User: The target is a bis(5'-nucleosyl)-tetraphosphatase (asymmetrical) from Bacillota, with this sequence: MTEEKSCGAVVYSQSAEVFVYLILRHTAGHWSFPKGHMEGSETEIETALREISEETGLTVKLDPGFRQTNIYAPKPDVTKEVIYFIARSASLKVRIQLTEITAMQWCPLPEALTLLTYETDRMILRQADAYLKSVADK

The starting design is a 70-residue minibinder: QSRDAYLALLFLANEGAAAQTDDEDAIRRMKEVGARTKAEIEATSDPDELERIARRGYRQVLEILREALQ

A model of the two together, with the target as the first chain:
């Protein structure tokens, strides 16, 4: 049994009460959030920040108060866990890492839900949007 | 939602798309779409039309970006 762990984040930007989410098209063809495998002795947050920087060129402010986990089996002998945080970008300028990412789009919630390939990612995005709206009221 | 929310969405869409290219003609076209869409939103009293107008503007800006990145 092989266990794999990746970390990433729902990356967003905000104007007033409106949020847009960064959705990436990976070379494998699916649309999802920035994420990648942990390296060396990195923490989950260090991994998430590094992967966001590598894949998008963004420097973001990560909020560890949102942490969601997706666990699945990409192969019969592999269990994969993906940890998603939430992270704010002040910049909308993305420089995609072409070896892994083929397209990007900043999307409001309805468009992002349509664009995402997997239902588990849609569930994570809905939770992230609810979280942001709950903390915006404070 | 409110007119202000759709104006904010349009602003984010325009700024986000413009940030992805140095093509000055594309950026100008995006700003023109943004200005027209903003004026339509401000002139519209029908809530269902607000959403339709805003989404069309968003899609037009993205289409300009896609063409510029080819």

Where do they meet?

Model: The binder's first and third helices lie against the target's strands around Val18, Val20 and Trp106, its loop residues Leu92 to Val94 and Pro108, and Glu111 in a helix. All structures and changes in binding described here are computed, not measured.

User: The first step is A19E. The binder's Ala19 rests against the target's Lys93. Does the change hurt or help?

Model: It is predicted to hurt, and the variant has no reliable placement. Glutamate could in principle pair with lysine, but a longer, charged side chain may fit poorly against this loop.

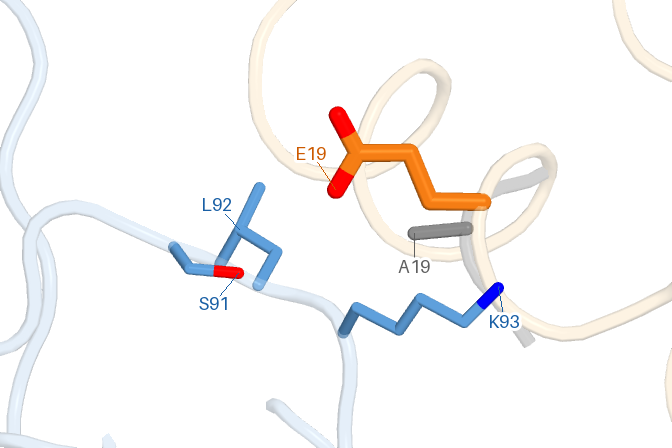
A19E laid onto the earlier design's pose, with the old side chain gray, the new one orange, and the target's Ser91, Leu92 and Lys93 blue. These views use one predicted model apiece and draw its polar contacts as dashes; the discussion ignores those that don't recur across predictions.

User: The binder's Gln20 hydrogen-bonds to the target's backbone at Leu92 and Val94, and touches Val94 and Met104. Would Q20E bind weaker or stronger?

Model: Weaker, the prediction says, with the pose uncertain. Glutamate keeps the shape but cannot donate a hydrogen bond, which probably spoils the pairing with the backbone.

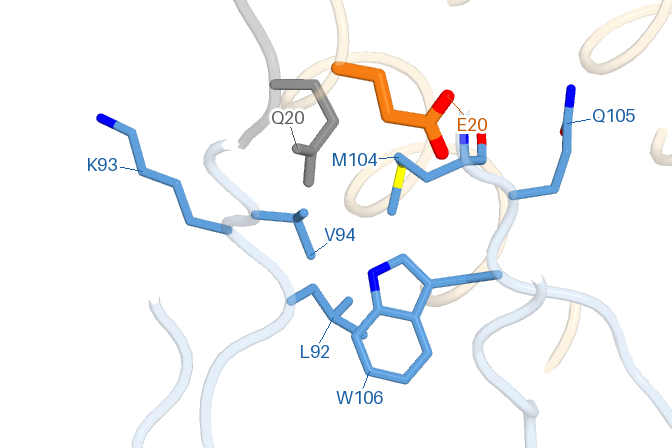
Q20E beside the target's Leu92 to Val94 and Met104 to Trp106.

User: Does L9I improve or worsen binding? The binder's Leu9 lies against the target's Pro108.

Model: It is expected to worsen it, and no dependable pose emerges. Isoleucine is just as hydrophobic but branches nearer the backbone, so shape may matter here.

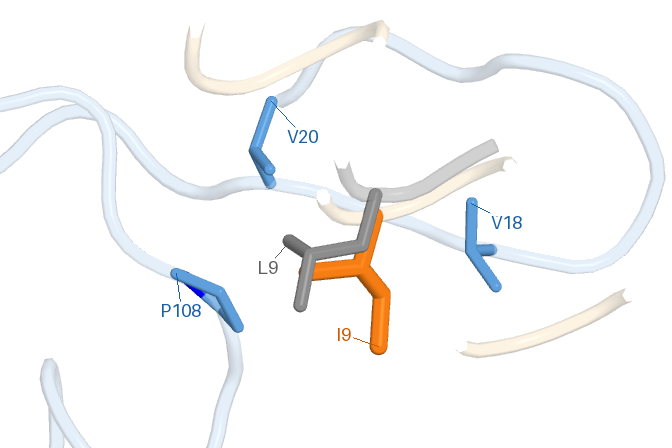
L9I near the target's Val18, Val20 and Pro108.

User: The binder's Gly16 only grazes the target's Leu92 and Trp106. Does G16A hurt or help?

Model: It helps greatly in the prediction, and this becomes the working design. Ala16 nestles against both residues, while the binder's Leu12 reaches the target's Phe19 and its Ala19 reaches Leu92. The methyl group probably fills a hydrophobic gap, and alanine also favors a helix more than glycine does.

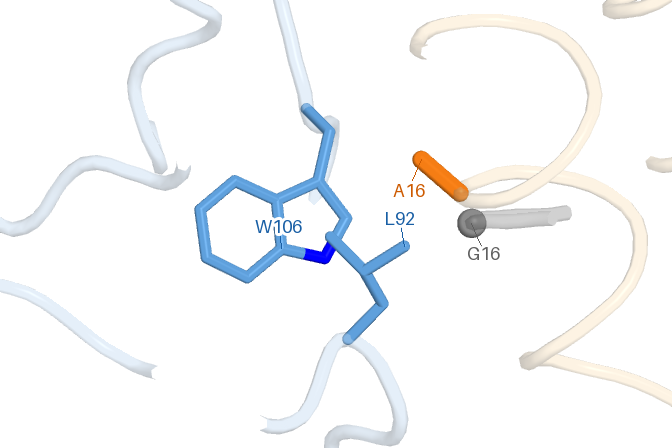
G16A with the target's Leu92 and Trp106.

User: The binder's Arg3 has no lasting contact with the target. Would R3E bind weaker or stronger than the working design?

Model: Much weaker, as modelled. Glu3 makes no lasting contact either, so the contacts don't explain it. The reversed charge might act at a distance or within the binder.

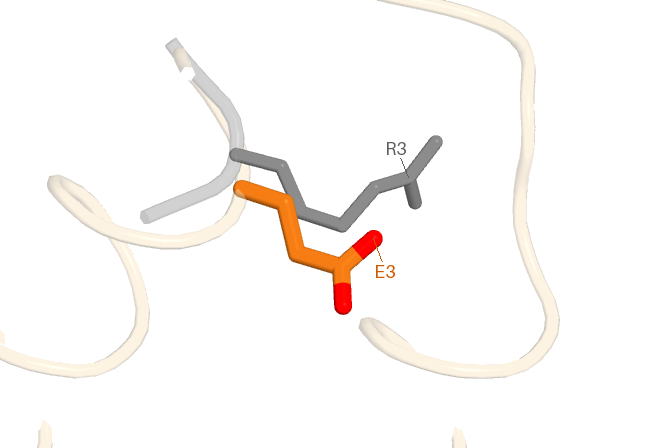
R3E, with no target residue close enough to draw.

User: What does E15P do? The binder's Glu15 just brushes the target's Leu92.

Model: It sharply worsens predicted binding and leaves the placement in doubt. Proline lacks the backbone NH that a helix needs, so it probably distorts the first helix.

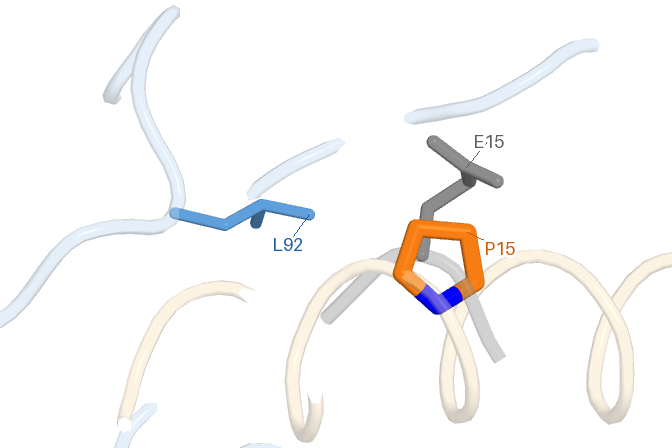
E15P near the target's Leu92.

User: Does E15H, at that same lightly touching position, hurt or help?

Model: It is computed to hurt. His15 still only skims the target's Leu92, and the binder's Leu12 shifts from the target's Phe19 to Leu92. The cause is unclear, though histidine's weaker preference for helices may contribute.

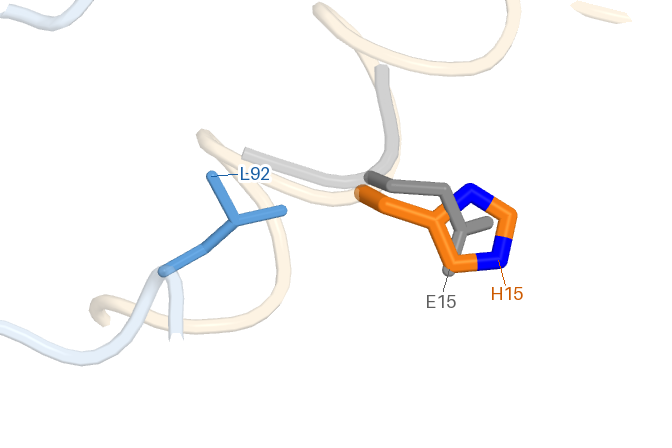
E15H near the target's Leu92.

User: The binder's Tyr58 starts out hydrogen-bonded to the target's Gln105 and Trp106 backbone, and leans on Pro108 and Glu111. Would Y58I bind weaker or stronger?

Model: Far weaker, by prediction, with no trustworthy pose. Isoleucine has neither the broad ring nor the hydroxyl, so it probably loses both packing and hydrogen bonding.

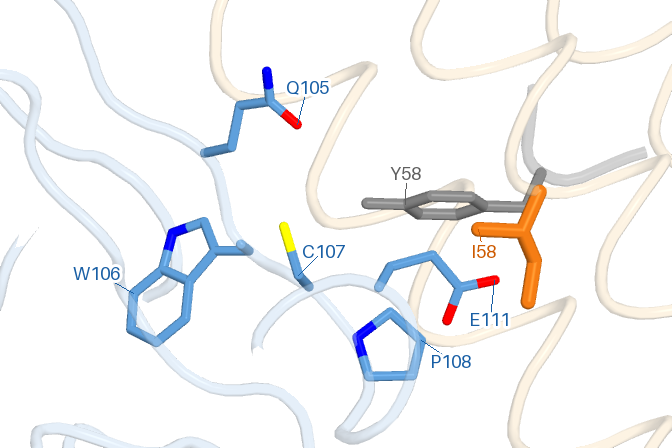
Y58I beside the target's Gln105 to Pro108 and Glu111.

User: The binder's Ala13 makes no consistent contact with the target. Does A13M improve or worsen binding?

Model: It improves predicted binding and joins the working design. Met13 reaches the target's Trp106 and Pro108, probably covering hydrophobic surface that alanine is too short for. Elsewhere, the binder's Leu12 trades the target's Val18 and Phe19 for Leu92, its Arg59 forms a salt bridge with Glu111, and its Tyr58 loses the hydrogen bond to Gln105.

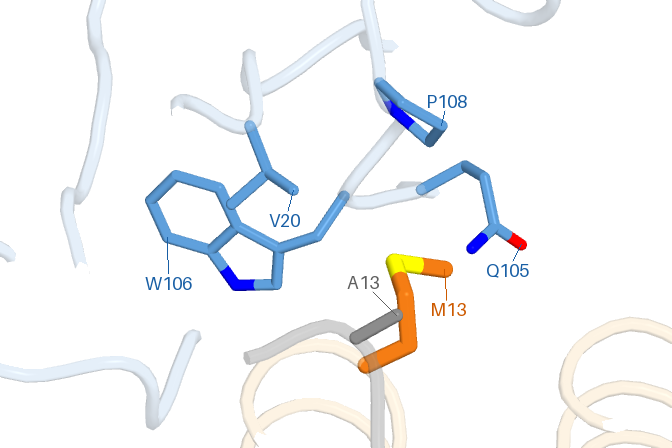
A13M with the target's Val20, Gln105, Trp106 and Pro108.

User: Does E15Q hurt or help? The binder's Glu15 has only that faint contact with the target's Leu92.

Model: Neither, in the prediction, so the working design keeps Glu15. Gln15 touches Leu92 just as lightly, and the binder's Met13 picks up the target's Val20. The negative charge seems dispensable here.

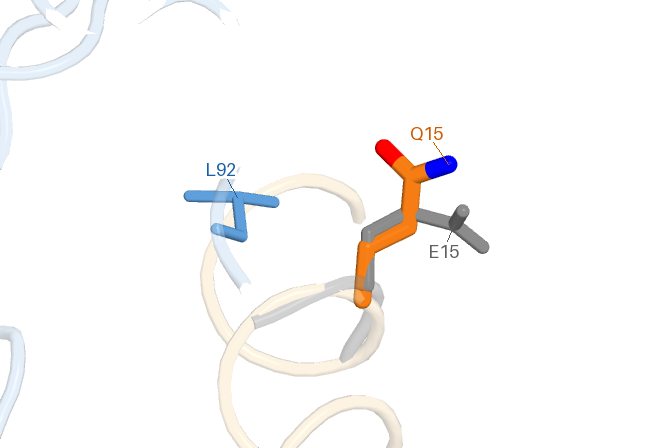
E15Q near the target's Leu92.

User: The binder's Ala19 now sits against the target's Leu92 and Lys93. Would A19M bind weaker or stronger?

Model: Weaker is the expectation. Met19 meets the same residues and gains no new partner. Since glutamate also does worse, this spot seems to prefer a small side chain.

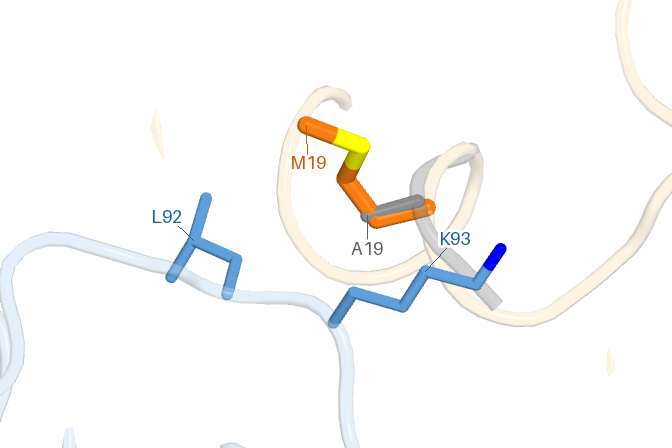
A19M with the target's Leu92 and Lys93.

User: The binder's Gln20 still bonds to the target's backbone at Leu92 and Val94 and touches Met104. Does Q20V improve or worsen binding?

Model: It worsens it greatly in the model, and the pose is unreliable. Valine is shorter, and its side chain cannot form those hydrogen bonds.

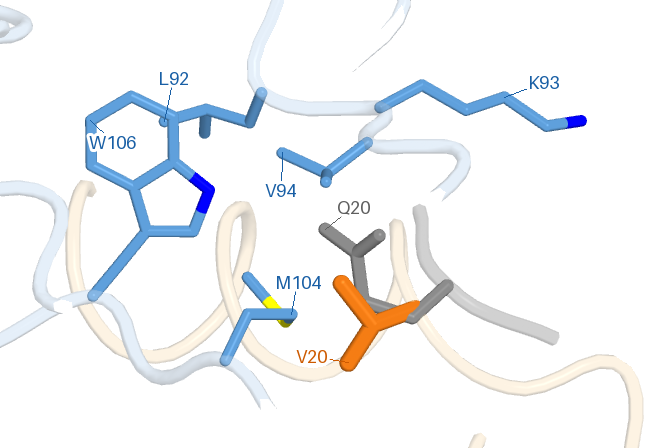
Q20V beside the target's Leu92 to Val94, Met104 and Trp106.

User: And does Q20I, replacing that same glutamine, hurt or help?

Model: It is predicted to hurt badly, again without a clear placement. Extra hydrophobic bulk apparently cannot stand in for the amide, which all three replacements lack.

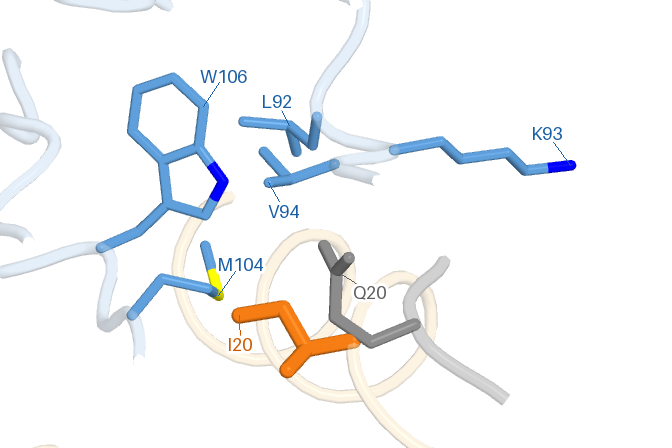
Q20I beside the target's Leu92 to Val94, Met104 and Trp106.

User: The binder's Leu12 sits among the target's Gln14, Ser15, Val20 and Leu92. Would L12N bind weaker or stronger?

Model: Much weaker, as computed, and no convincing pose appears. A shorter, polar side chain is probably a poor match for the valine and leucine there.

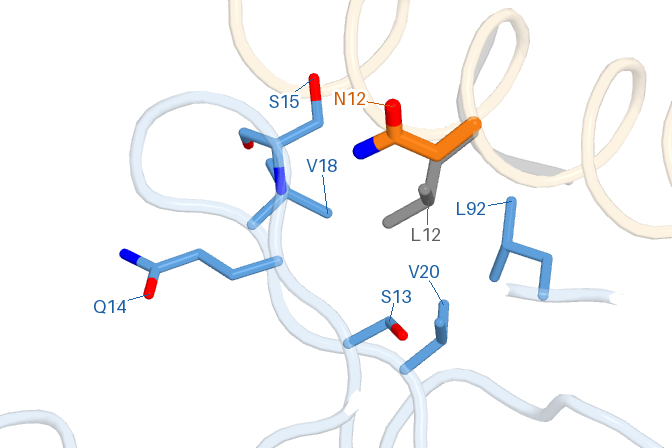
L12N laid onto the earlier design's pose, among the target's Ser13 to Ser15, Val18, Val20 and Leu92.

User: The binder's Arg59 has its salt bridge with the target's Glu111. Does R59L improve or worsen binding?

Model: It improves it in the prediction and is carried into the working design. Leu59 hardly reaches Glu111, while the binder's Met13 gains the target's Cys107. The bridge may be worth little because the binder's Arg55 already pairs with Glu111, but the contacts don't fully explain the gain.

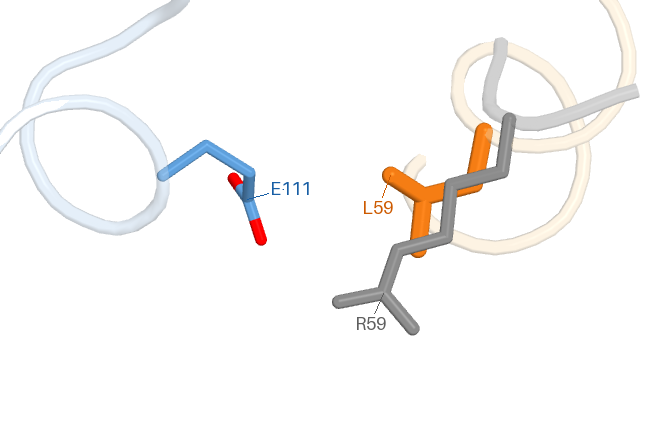
R59L near the target's Glu111.

User: The binder's Arg55 both lies against the target's Glu111 and forms a salt bridge with it. Does R55A hurt or help?

Model: It hurts predicted binding severely. Ala55 keeps no stable contact, and the interface shifts. The binder's Met13 loses the target's Trp106 and Cys107, and its Leu12 leaves Leu92 for Val18. The binder's Ala8 meets the target's Ser15, and its Asp22 forms a salt bridge with Lys93, without making up the loss. Arg55 probably anchors the third helix.

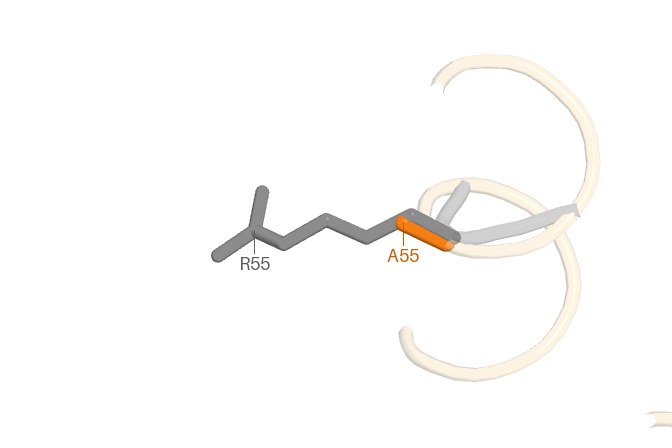
R55A with the old binder laid onto the new pose, and no target residue close enough to draw.

User: The binder's Leu9 now touches the target's Val18 and Pro108. Would L9H bind weaker or stronger?

Model: Far weaker, the model suggests. His9 keeps both contacts and adds a hydrogen bond to the backbone of the target's Phe19, while the binder's Met13 loses Cys107. Burying a polar ring may cost more than that bond returns. Together with isoleucine's result, this suggests both leucine's shape and its hydrophobicity matter.

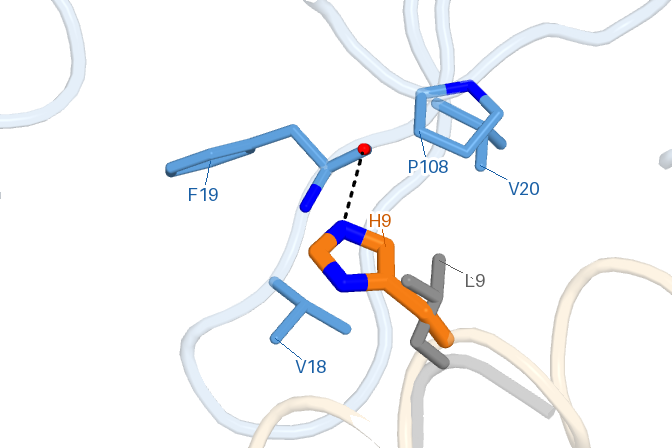
L9H with the target's Val18, Phe19, Val20 and Pro108.

User: Does E15Q improve or worsen the current working design? The binder's Glu15 still just grazes the target's Leu92.

Model: Neither; the prediction looks neutral, so Glu15 stays. Gln15 makes the same slight contact, again suggesting that the charge matters little.

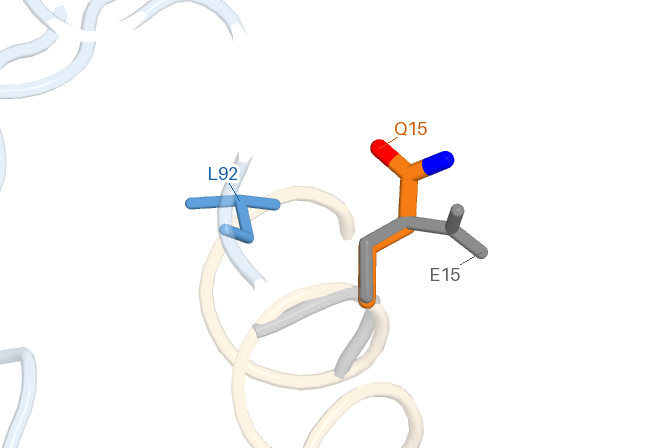
E15Q on the current working design, near the target's Leu92.

User: Which design is best overall, and what does this target want from a binder?

Model: The best carries G16A, A13M and R59L, and is predicted to bind far better than the start, with a confidently modelled interface. Its sequence is: QSRDAYLALLFLMNEAAAAQTDDEDAIRRMKEVGARTKAEIEATSDPDELERIARRGYLQVLEILREALQ

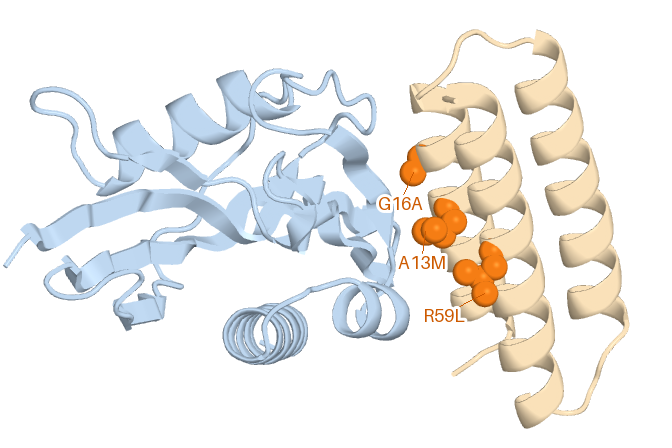
The final complex, with the target pale blue, the binder pale orange, and the side chains that differ from the start as orange spheres.

The predictions favor a closely fitted hydrophobic face on the binder's first helix. That means Leu9 against the target's Val18 and Pro108, Leu12 against Val20 and Leu92, and the long Met13 over Trp106 to Pro108. Small side chains suit the binder's positions 16 and 19, with Ala16 against the target's Leu92 and Trp106, and Ala19 against Leu92 and Lys93.

They also favor specific polar anchors. The binder's Gln20 offers an amide to the target's backbone at Leu92 and Val94, its Arg55 pairs with Glu111, and its Tyr58 covers Pro108 and, in the final design, hydrogen-bonds to Glu111. At the binder's position 59, leucine does better than another arginine, and position 15 accepts glutamate or glutamine.

In the binder, they argue against replacing those anchors, and against polar residues at 9 or 12, isoleucine at 9, glycine at 16, long side chains at 19, proline or histidine at 15, and glutamate at 3.